# Tuning an antibody Fv against a BLUF domain-containing protein

The target, a BLUF domain-containing protein from Comamonadaceae: MSNDFYCILYCSQLAPSAPFNAVPDIIRTARRFNASNDVTGILVFDGVNFLQHLEGPDIILVELITRIARDSRHVNFRLQYQGRGFGKRRFRSWSMAYAHIEDDEPLKTIQRLEGREAMMHFSELVPSLEIAP

The starting antibody Fv: VH: EVQLVQSGAEVKKPGESLKISCKGSGYTFTKYIIAWVRQMPGKGLEWMGMIFVHNSMTRYSPSFQGQVTISADKSITTAYLQWSSLKASDTAMYYCARVKHGLYPIIDYWGQGTLVTVSS VL: DIVMTQTPLSSPVTLGQPASISCRSSQSLIFDEGFTVLSWLQQRPGQPPRLLIYKASKRASGVPDRFSGSGAGTDFTLKISRVEAEDVGVYYCMQGYSDPITFGGGTKVEIK

Here is the predicted structure of the unmutated complex.
């Protein structure tokens, strides 16, 4: 039986106007929404750059992309992948996982990529992430 | 190794201006926040404000809004705290500190402090 | 603003004996399902503060295991199992979860 799901990958940067607690607020809000809507995923942050992967129903994710793109807590939003997920969900236990990385090269590298290539580099990054509970 | 090195002690008179510095090294300066913390003689710690180094956005405690200016120069990895007109009540130790923001904000490294004495 | 209240203000202890410091926040510091956004700082005489405990109970790098933190929600405790001469100083609790950052008033640990 197929485990069909939609996924997105986007990058952005913390906005100049973002409050000190923007990241905690983003995670809290996302966890609440995602749990109610069969959405799972991860937010990766390196101190400046965001990279987010979301998995879930296509109708929900399409609407969510629009809200995320308009969120004033980040700038330079760029959708890198939108489409059918690959294999099984990666973050099934996480309404929104979080990982902080010290090195900015991984996210800078992914930021220059599009489509399946971006997703492949993201997939290669995931095993090295220390996910916060 | 992460270090925050502050400028030396200052003795000033009321009404004079002052700019003290905090130089960061051993890490990527633009990826962190620099906070300034006041400690008056014999008293506790007071957060004054901070700067998001990557975009120079500043946030001030309400008690310090309009009293000081926080800035940074990315090219020399240095943050600053500045008064345009010092008061005797500004006599205190001033610390800079690195804040790792994100899901779990932590002040993880502190400068050695800059003693500012303001007296007539 | 989240008010952080520490007790006692002063904790004189005999060398080798335990010390216990309390901190109470005016609102819960629990983030989501899993951890509390509370830190403890140590300030030895004439020195800057240093991070001692984060996430209420995690020791920072290089901090001896005689230091332990506990608590959740609004009530927190720092314990020193056997006070040494080098532990003299002022200890502050700190929350970094909600803007602005706020500190407790400090607890002075001293050898009697």
């Amino acid at each position: 039986m197929s485990n069909d799901f939609y996924c997105i990958l986007y990058c952005s940067q913390l906005a100049p106007s973002a409050p000190f607690n923007a990241v905690p607020d983003i995670i809290r809000t996302a966890r609440r929404f995602n749990a109610s809507n069969d959405v799972t995923g991860i937010l990766v942050f390196d101190g400046v750059n965001f990279l987010q992967h979301l998995e879930g129903p296509d109708i929900i994710l399409v609407e969510l992309i629009t809200r995320i793109a308009r969120d004033s807590r980040h700038v330079n939003f760029r959708l890198q992948y939108q489409g059918r997920g690959f294999g099984k969900r990666r973050f099934r236990s996480w309404s929104m996982a979080y990982a902080h990385i010290e090195d900015d090269e991984p996210l800078k590298t992914i930021q220059r990529l599009e489509g399946r290539e971006a997703m492949m580099h993201f997939s290669e990054l995931v095993p090295s992430l220390e996910i916060a509970p | 190794e992460v270090q925050l090195v502050q400028s030396g002690a200052e003795v000033k008179k009321p009404g004079e201006s002052l700019k003290i510095s905090c130089k960061g090294s051993g890490y990527t300066f633009t990826k962190y926040i620099i906070a300034w913390v006041r400690q008056m003689p014999g008293k506790g710690l007071e957060w004054m404000g901070m700067i998001f180094v990557h975009n120079s956005m500043t946030r001030y405690s309400p008690s310090f809004q309009g009293q000081v200016t926080i800035s940074a120069d990315k090219s020399i990895t240095t943050a600053y705290l500045q008064w345009s007109s010092l008061k005797a009540s500004d006599t205190a130790m001033y610390y800079c500190a690195r804040v790792k923001h994100g899901l779990y904000p932590i002040i993880d490294y502190w400068g050695q402090g800059t003693l500012v004495t303001v007296s007539s | 603003d989240i008010v952080m209240t520490q007790t006692p203000l002063s904790s004189p202890v005999t060398l080798g004996q335990p010390a216990s410091i309390s901190c109470r926040s005016s609102q819960s510091l629990i983030f989501d399902e899993g951890f509390t956004v509370l830190s403890w700082l140590q300030q030895r005489p004439g020195q800057p503060p240093r991070l001692l405990i984060y996430k209420a109970s995690k020791r920072a790098s290089g901090v001896p295991d005689r230091f332990s933190g506990s608590g959740a929600g609004t009530d927190f405790t720092l314990k020193i199992s056997r006070v040494e001469a080098e532990d003299v100083g002022v200890y502050y609790c700190m929350q970094g979860y909600s803007d602005p950052i706020t500190f407790g008033g400090g607890t002075k640990v001293e050898i009697k």

All structures and effects on binding described here came from computational prediction, not from laboratory measurement. Residues are numbered sequentially along each chain, without an antibody numbering scheme.

In the starting model, target F20 lay among side chains from both antibody chains. CDR-H2 covered target L14, P16 and V48, while CDR-H3 reached target P24, I27, F45 and Y98. Charged residues bordered this largely nonpolar surface: CDR-H1 faced the target's acidic D46, E102 and D104, and the light chain faced its basic R28 and R31. Each variant was built on the best design so far, the incumbent, and compared with it.

## Heavy-chain loops near target P19 and P24

Against the starting design, the heavy-chain R59Y + L103Y variant lost heavily on predicted affinity. Heavy-chain R59 had only grazed target A18 and P19, whereas heavy-chain L103 had rested against target P24, I27 and Y98, with a hydrogen bond from its backbone to Y98. The variant could not be placed reliably on the target. A tyrosine may have been too bulky for the leucine's place, but the loss could not be assigned to either change alone.

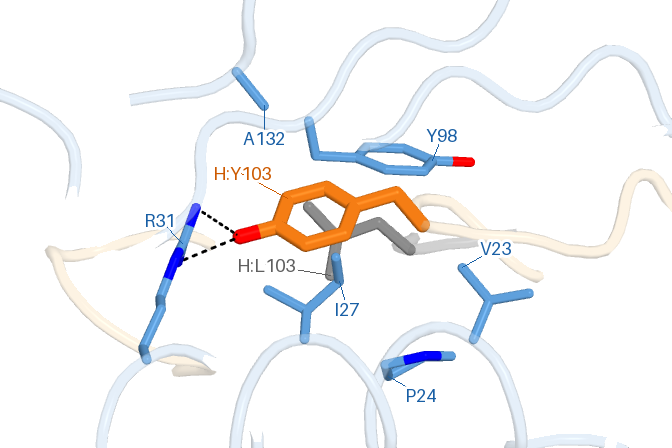
Heavy-chain L103Y is shown with the old side chain in gray, the new one in orange, and target residues including P24, I27 and Y98 in blue. In every panel, a dashed line is a polar contact in that particular model; a bond that most other predictions lack is treated as absent in the text.

Grafting heavy-chain R59H onto the incumbent loosened its modelled grip on the target. The arginine's marginal contact with target A18 and P19 did little to explain this, and the histidine variant gave no dependable structure to inspect. The starting design stayed in place.

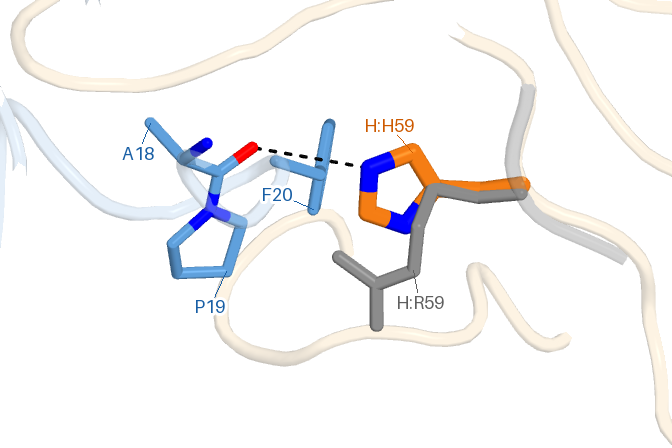
Heavy-chain R59H is shown beside target A18, P19 and F20.

## CDR-L1 at target R31 and CDR-H3 at target F45

Light-chain D32E was predicted to be neutral for binding. The aspartate had lain against target R31 and formed a salt bridge with it, and glutamate did both as well, although light-chain Y97 lost its packing against target P24. The flexible arginine apparently accommodated an acid one carbon longer. A tie was not enough to replace the incumbent.

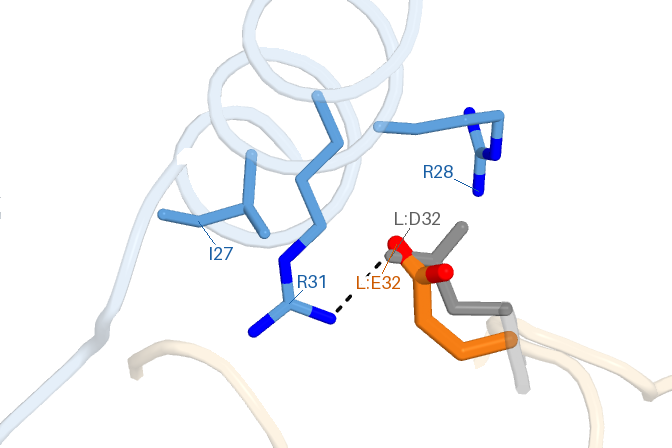
Light-chain D32E is shown with target I27, R28 and R31.

Light-chain D32Q, set against the incumbent, was computed to bind more weakly. Glutamine is about the size of glutamate but has no charge, so it cannot form the aspartate's salt bridge to target R31. No trustworthy pose emerged, but the contrast with glutamate suggested that charge mattered more here than length.

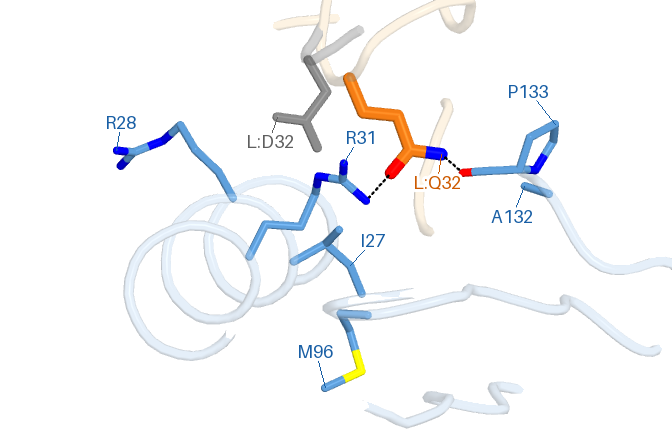
Light-chain D32Q is shown with nearby target residues, including R28, R31 and P133.

The variant with heavy-chain H101Y + light-chain D32N lost to the incumbent on predicted affinity. Heavy-chain H101 had leaned on target F45 and hydrogen-bonded to the backbone of target G47, an arrangement that the longer tyrosine might not reproduce. The light-chain asparagine removed the charge facing target R31, as glutamine had. Either change or both could have been responsible, and the modelled complex was too uncertain to show new contacts.

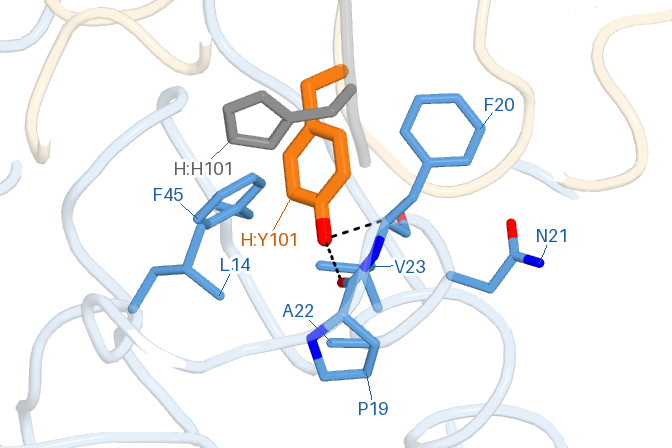
Heavy-chain H101Y is shown among target residues including L14, F20, V23 and F45.

## CDR-H1 and CDR-H2 around target D46 and V48

Grafting heavy-chain K31N onto the incumbent greatly improved its predicted grip. The lysine had hydrogen-bonded to the backbone of target D46 and E102 and lain against D46 and D104. Asparagine bonded to both the backbone and the side chain of target D46 and packed against D46 and V48. Elsewhere, light-chain Y97 came away from target P24.

A lysine might seem the natural partner for an acidic patch, yet this one had formed no salt bridge. The shorter amide, which can both donate and accept hydrogen bonds, probably fitted the surface more closely and had less flexibility to lose on binding. This variant became the incumbent.

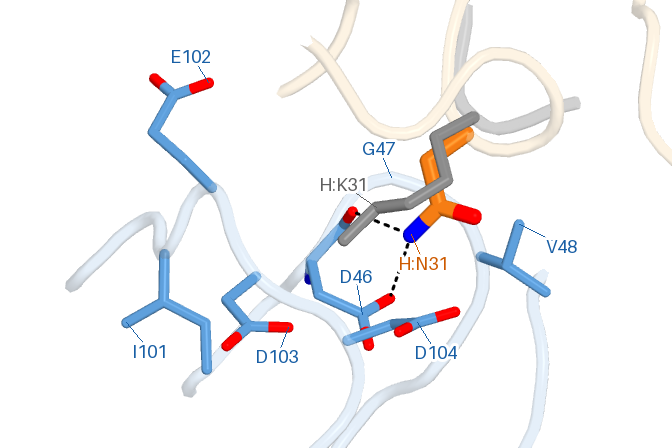
Heavy-chain K31N is shown with target residues including D46, V48, E102 and D104.

Heavy-chain H54F was favorable for predicted binding. Histidine had packed only against target V48, while phenylalanine kept that contact and extended over target L14, A15 and P16. A larger, wholly nonpolar ring plausibly covered this hydrophobic patch better.

Other contacts shifted too. Heavy-chain F52 gained packing against target L14, and heavy-chain M57 moved from target P16 to P19 and F20. Heavy-chain Y32 lost its hydrogen bond to target E102, and heavy-chain P105 left target F20. H54F was carried forward with K31N.

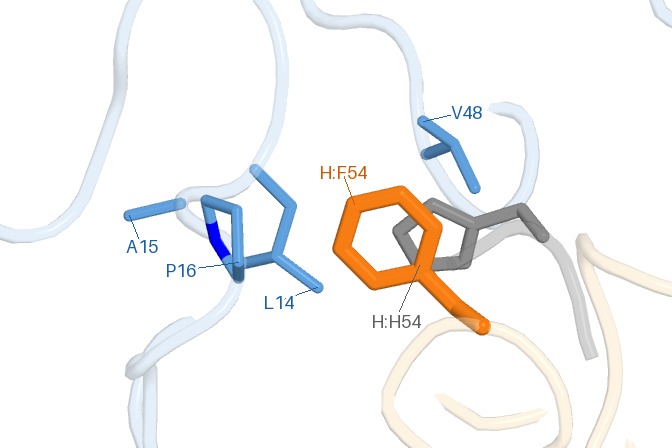
Heavy-chain H54F is shown with target L14, A15, P16 and V48.

Heavy-chain T30M and the incumbent were equivalent in computed affinity. Threonine had merely brushed target V48, and the longer methionine did no more, so this position seemed to offer little surface to cover. Hydrogen bonds appeared from heavy-chain N31 to target D104 and from heavy-chain Y32 to target E102, a reminder that added contacts need not bring a predicted gain. The threonine was kept.

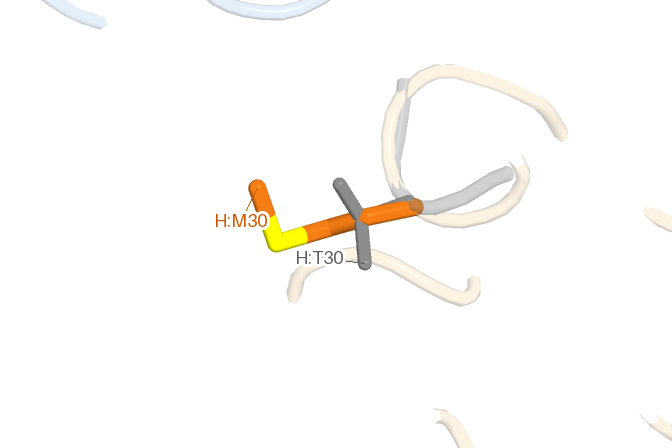
Heavy-chain T30M is shown with no target residue near enough to be drawn.

## Heavy-chain loops around target V23 and F20

Against the incumbent, the heavy-chain G102I variant lost by a wide margin on predicted affinity. This CDR-H3 glycine had sat just within reach of target V23, P24, F45 and Y98. Such nonpolar surroundings can look like a pocket to fill, but the isoleucine variant found no convincing placement. There may have been no room for a side chain, or the loop may have needed a backbone shape that glycine adopts most easily.

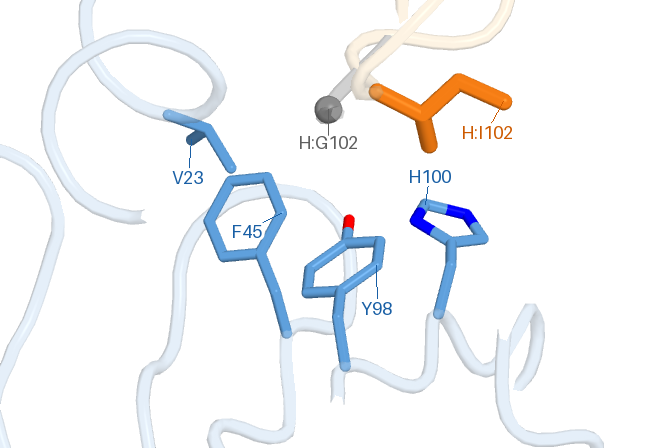
Heavy-chain G102I is shown with target V23, F45, Y98 and H100.

Adding heavy-chain I33L + M57Q to the incumbent tightened its modelled grip. Heavy-chain L33 packed against target F20, as the isoleucine had. Heavy-chain Q57 gave up the methionine's contact with target P19 but stayed against F20 and added a hydrogen bond to its backbone. Heavy-chain N31 also gained a hydrogen bond to target D104.

Glutamine offers roughly methionine's reach with a polar tip, which could suit exposed backbone next to an aromatic ring. Leucine's different branching could also have helped, and no variant separated the two. Both changes entered the incumbent.

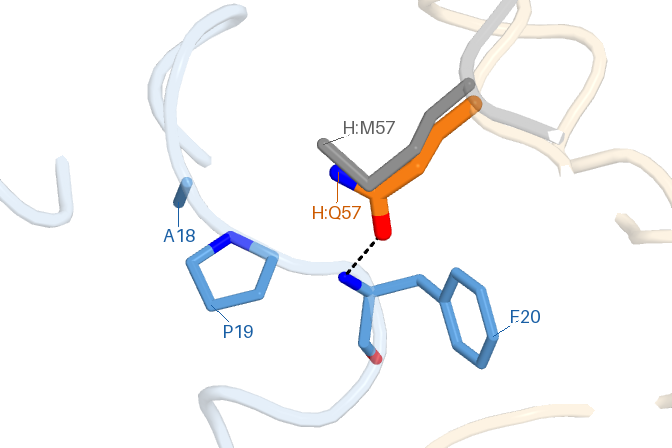
Heavy-chain M57Q is shown beside target A18, P19 and F20.

## CDR-L1 and CDR-H1 at the charged borders

Light-chain F31Y was neutral for computed binding. Phenylalanine had rested on target P24 and R28. Tyrosine replaced that packing with a hydrogen bond to R28, while light-chain E33 came into contact with target P133. The gains and losses may have roughly cancelled, and the change was not retained.

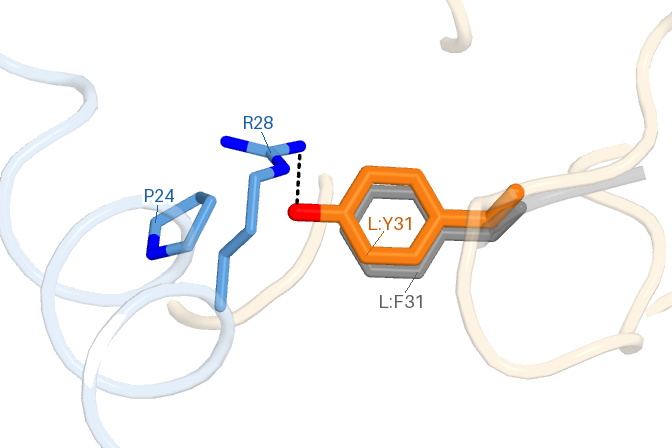
Light-chain F31Y is shown with target P24 and R28.

Compared with the incumbent, heavy-chain N31M was predicted to be weaker. By this stage the asparagine lay against target G47 and V48 and hydrogen-bonded to target D104. Methionine packed against target D46 and D104 without that bond, and heavy-chain T28 lost both its hydrogen bond and its packing with D104. Like the original lysine, methionine is long and flexible, which supported the inference that this spot suited a compact polar group. The asparagine stayed.

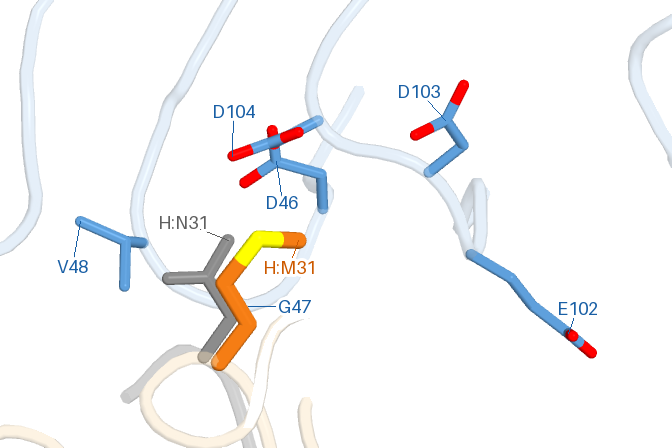
Heavy-chain N31M is shown with target residues including D46, G47, V48 and D104.

The light-chain F31Q variant tied with the incumbent on predicted affinity. Glutamine made no persistent contact where the ring had met target P24 and R28, and heavy-chain H101 lost its packing against target G47. The tie suggested that the ring had contributed less than its contacts implied.

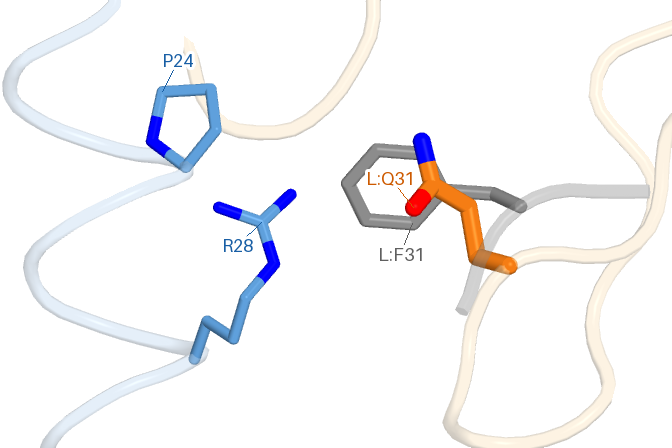
Light-chain F31Q is shown near target P24 and R28.

Grafting light-chain F31N onto the incumbent left its expected grip essentially unchanged. Asparagine also failed to hold a contact with the target, while light-chain F35 picked up target A132. With tyrosine and both amides tolerated, the simplest reading was that light-chain position 31 bore little of the load. Phenylalanine remained there.

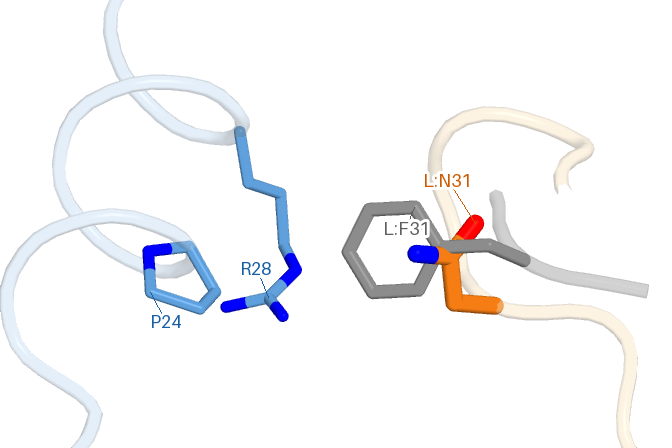
Light-chain F31N is shown alongside target P24 and R28.

## CDR-H3 near target E102 and Y98

Heavy-chain R98Q was predicted to be unfavorable for binding. Arginine had formed a salt bridge with target E102, whereas glutamine made no lasting contact with the target. Heavy-chain K100 gained packing against E102, evidently without making up the difference. In the incumbent, heavy-chain D108 also lay close to target E102, so the arginine may have served in addition to offset repulsion between the two acids.

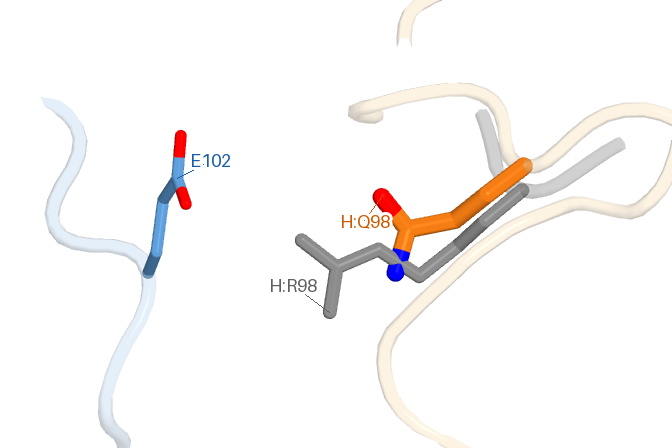
Heavy-chain R98Q is shown with target E102.

Heavy-chain G102Y was computed to bind far more weakly than the incumbent. A large ring replaced the glycine that had skimmed target V23, P24, F45 and Y98, and no reliable complex resulted. As with isoleucine, crowding or a disturbed loop shape was a likely cause. The glycine was kept.

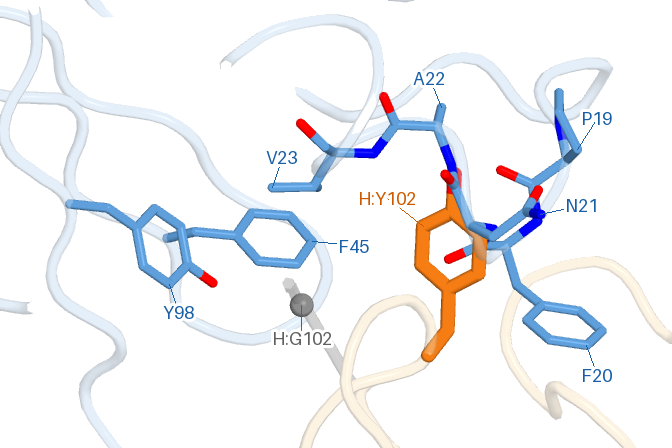
Heavy-chain G102Y is laid onto the incumbent's pose, with target residues including F20, V23, F45 and Y98.

## The interface as a whole

The best design overall carried heavy-chain K31N + I33L + H54F + M57Q with an unchanged light chain. It was predicted to bind far better than the start, and its interface was modelled with confidence.

Its sequence: VH: EVQLVQSGAEVKKPGESLKISCKGSGYTFTNYLIAWVRQMPGKGLEWMGMIFVFNSQTRYSPSFQGQVTISADKSITTAYLQWSSLKASDTAMYYCARVKHGLYPIIDYWGQGTLVTVSS VL: DIVMTQTPLSSPVTLGQPASISCRSSQSLIFDEGFTVLSWLQQRPGQPPRLLIYKASKRASGVPDRFSGSGAGTDFTLKISRVEAEDVGVYYCMQGYSDPITFGGGTKVEIK

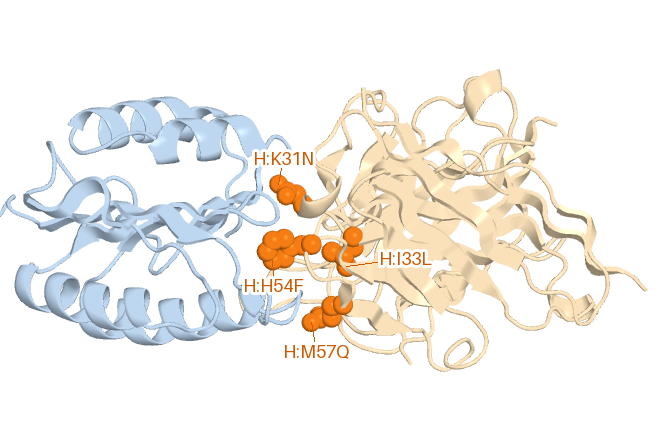
The whole final complex is shown with the target in pale blue, the antibody in pale orange, and the side chains that differ from the start as orange spheres.

The predictions favored nonpolar cover for the target's hydrophobic surface, edged with hydrogen bonds to its backbone. In the final model, heavy-chain L33, M50, F52, Q57 and R59 surrounded target F20, and heavy-chain N55, Q57 and H101 bonded to the target's backbone. The support for L33 and Q57 applied only to the pair. Phenylalanine was preferred to histidine at heavy-chain position 54, over target P16 and V48. Heavy-chain H101 met target F45, and heavy-chain L103 met target P24, I27 and Y98, although neither was varied alone.

At the borders, the predictions favored a short amide at heavy-chain position 31 near target D104, a positive charge at heavy-chain position 98 opposite target E102, and an acid at light-chain position 32, whose partner was target R31 at the start and R28 in the final model. Heavy-chain position 30 and light-chain position 31 tolerated the substitutions tried.

The predictions argued against neutralizing either salt-bridging residue, placing a long side chain at heavy-chain position 31, or exchanging heavy-chain R59 for histidine. Among single changes, they weighed most strongly against bulk at heavy-chain position 102, where they favored keeping glycine.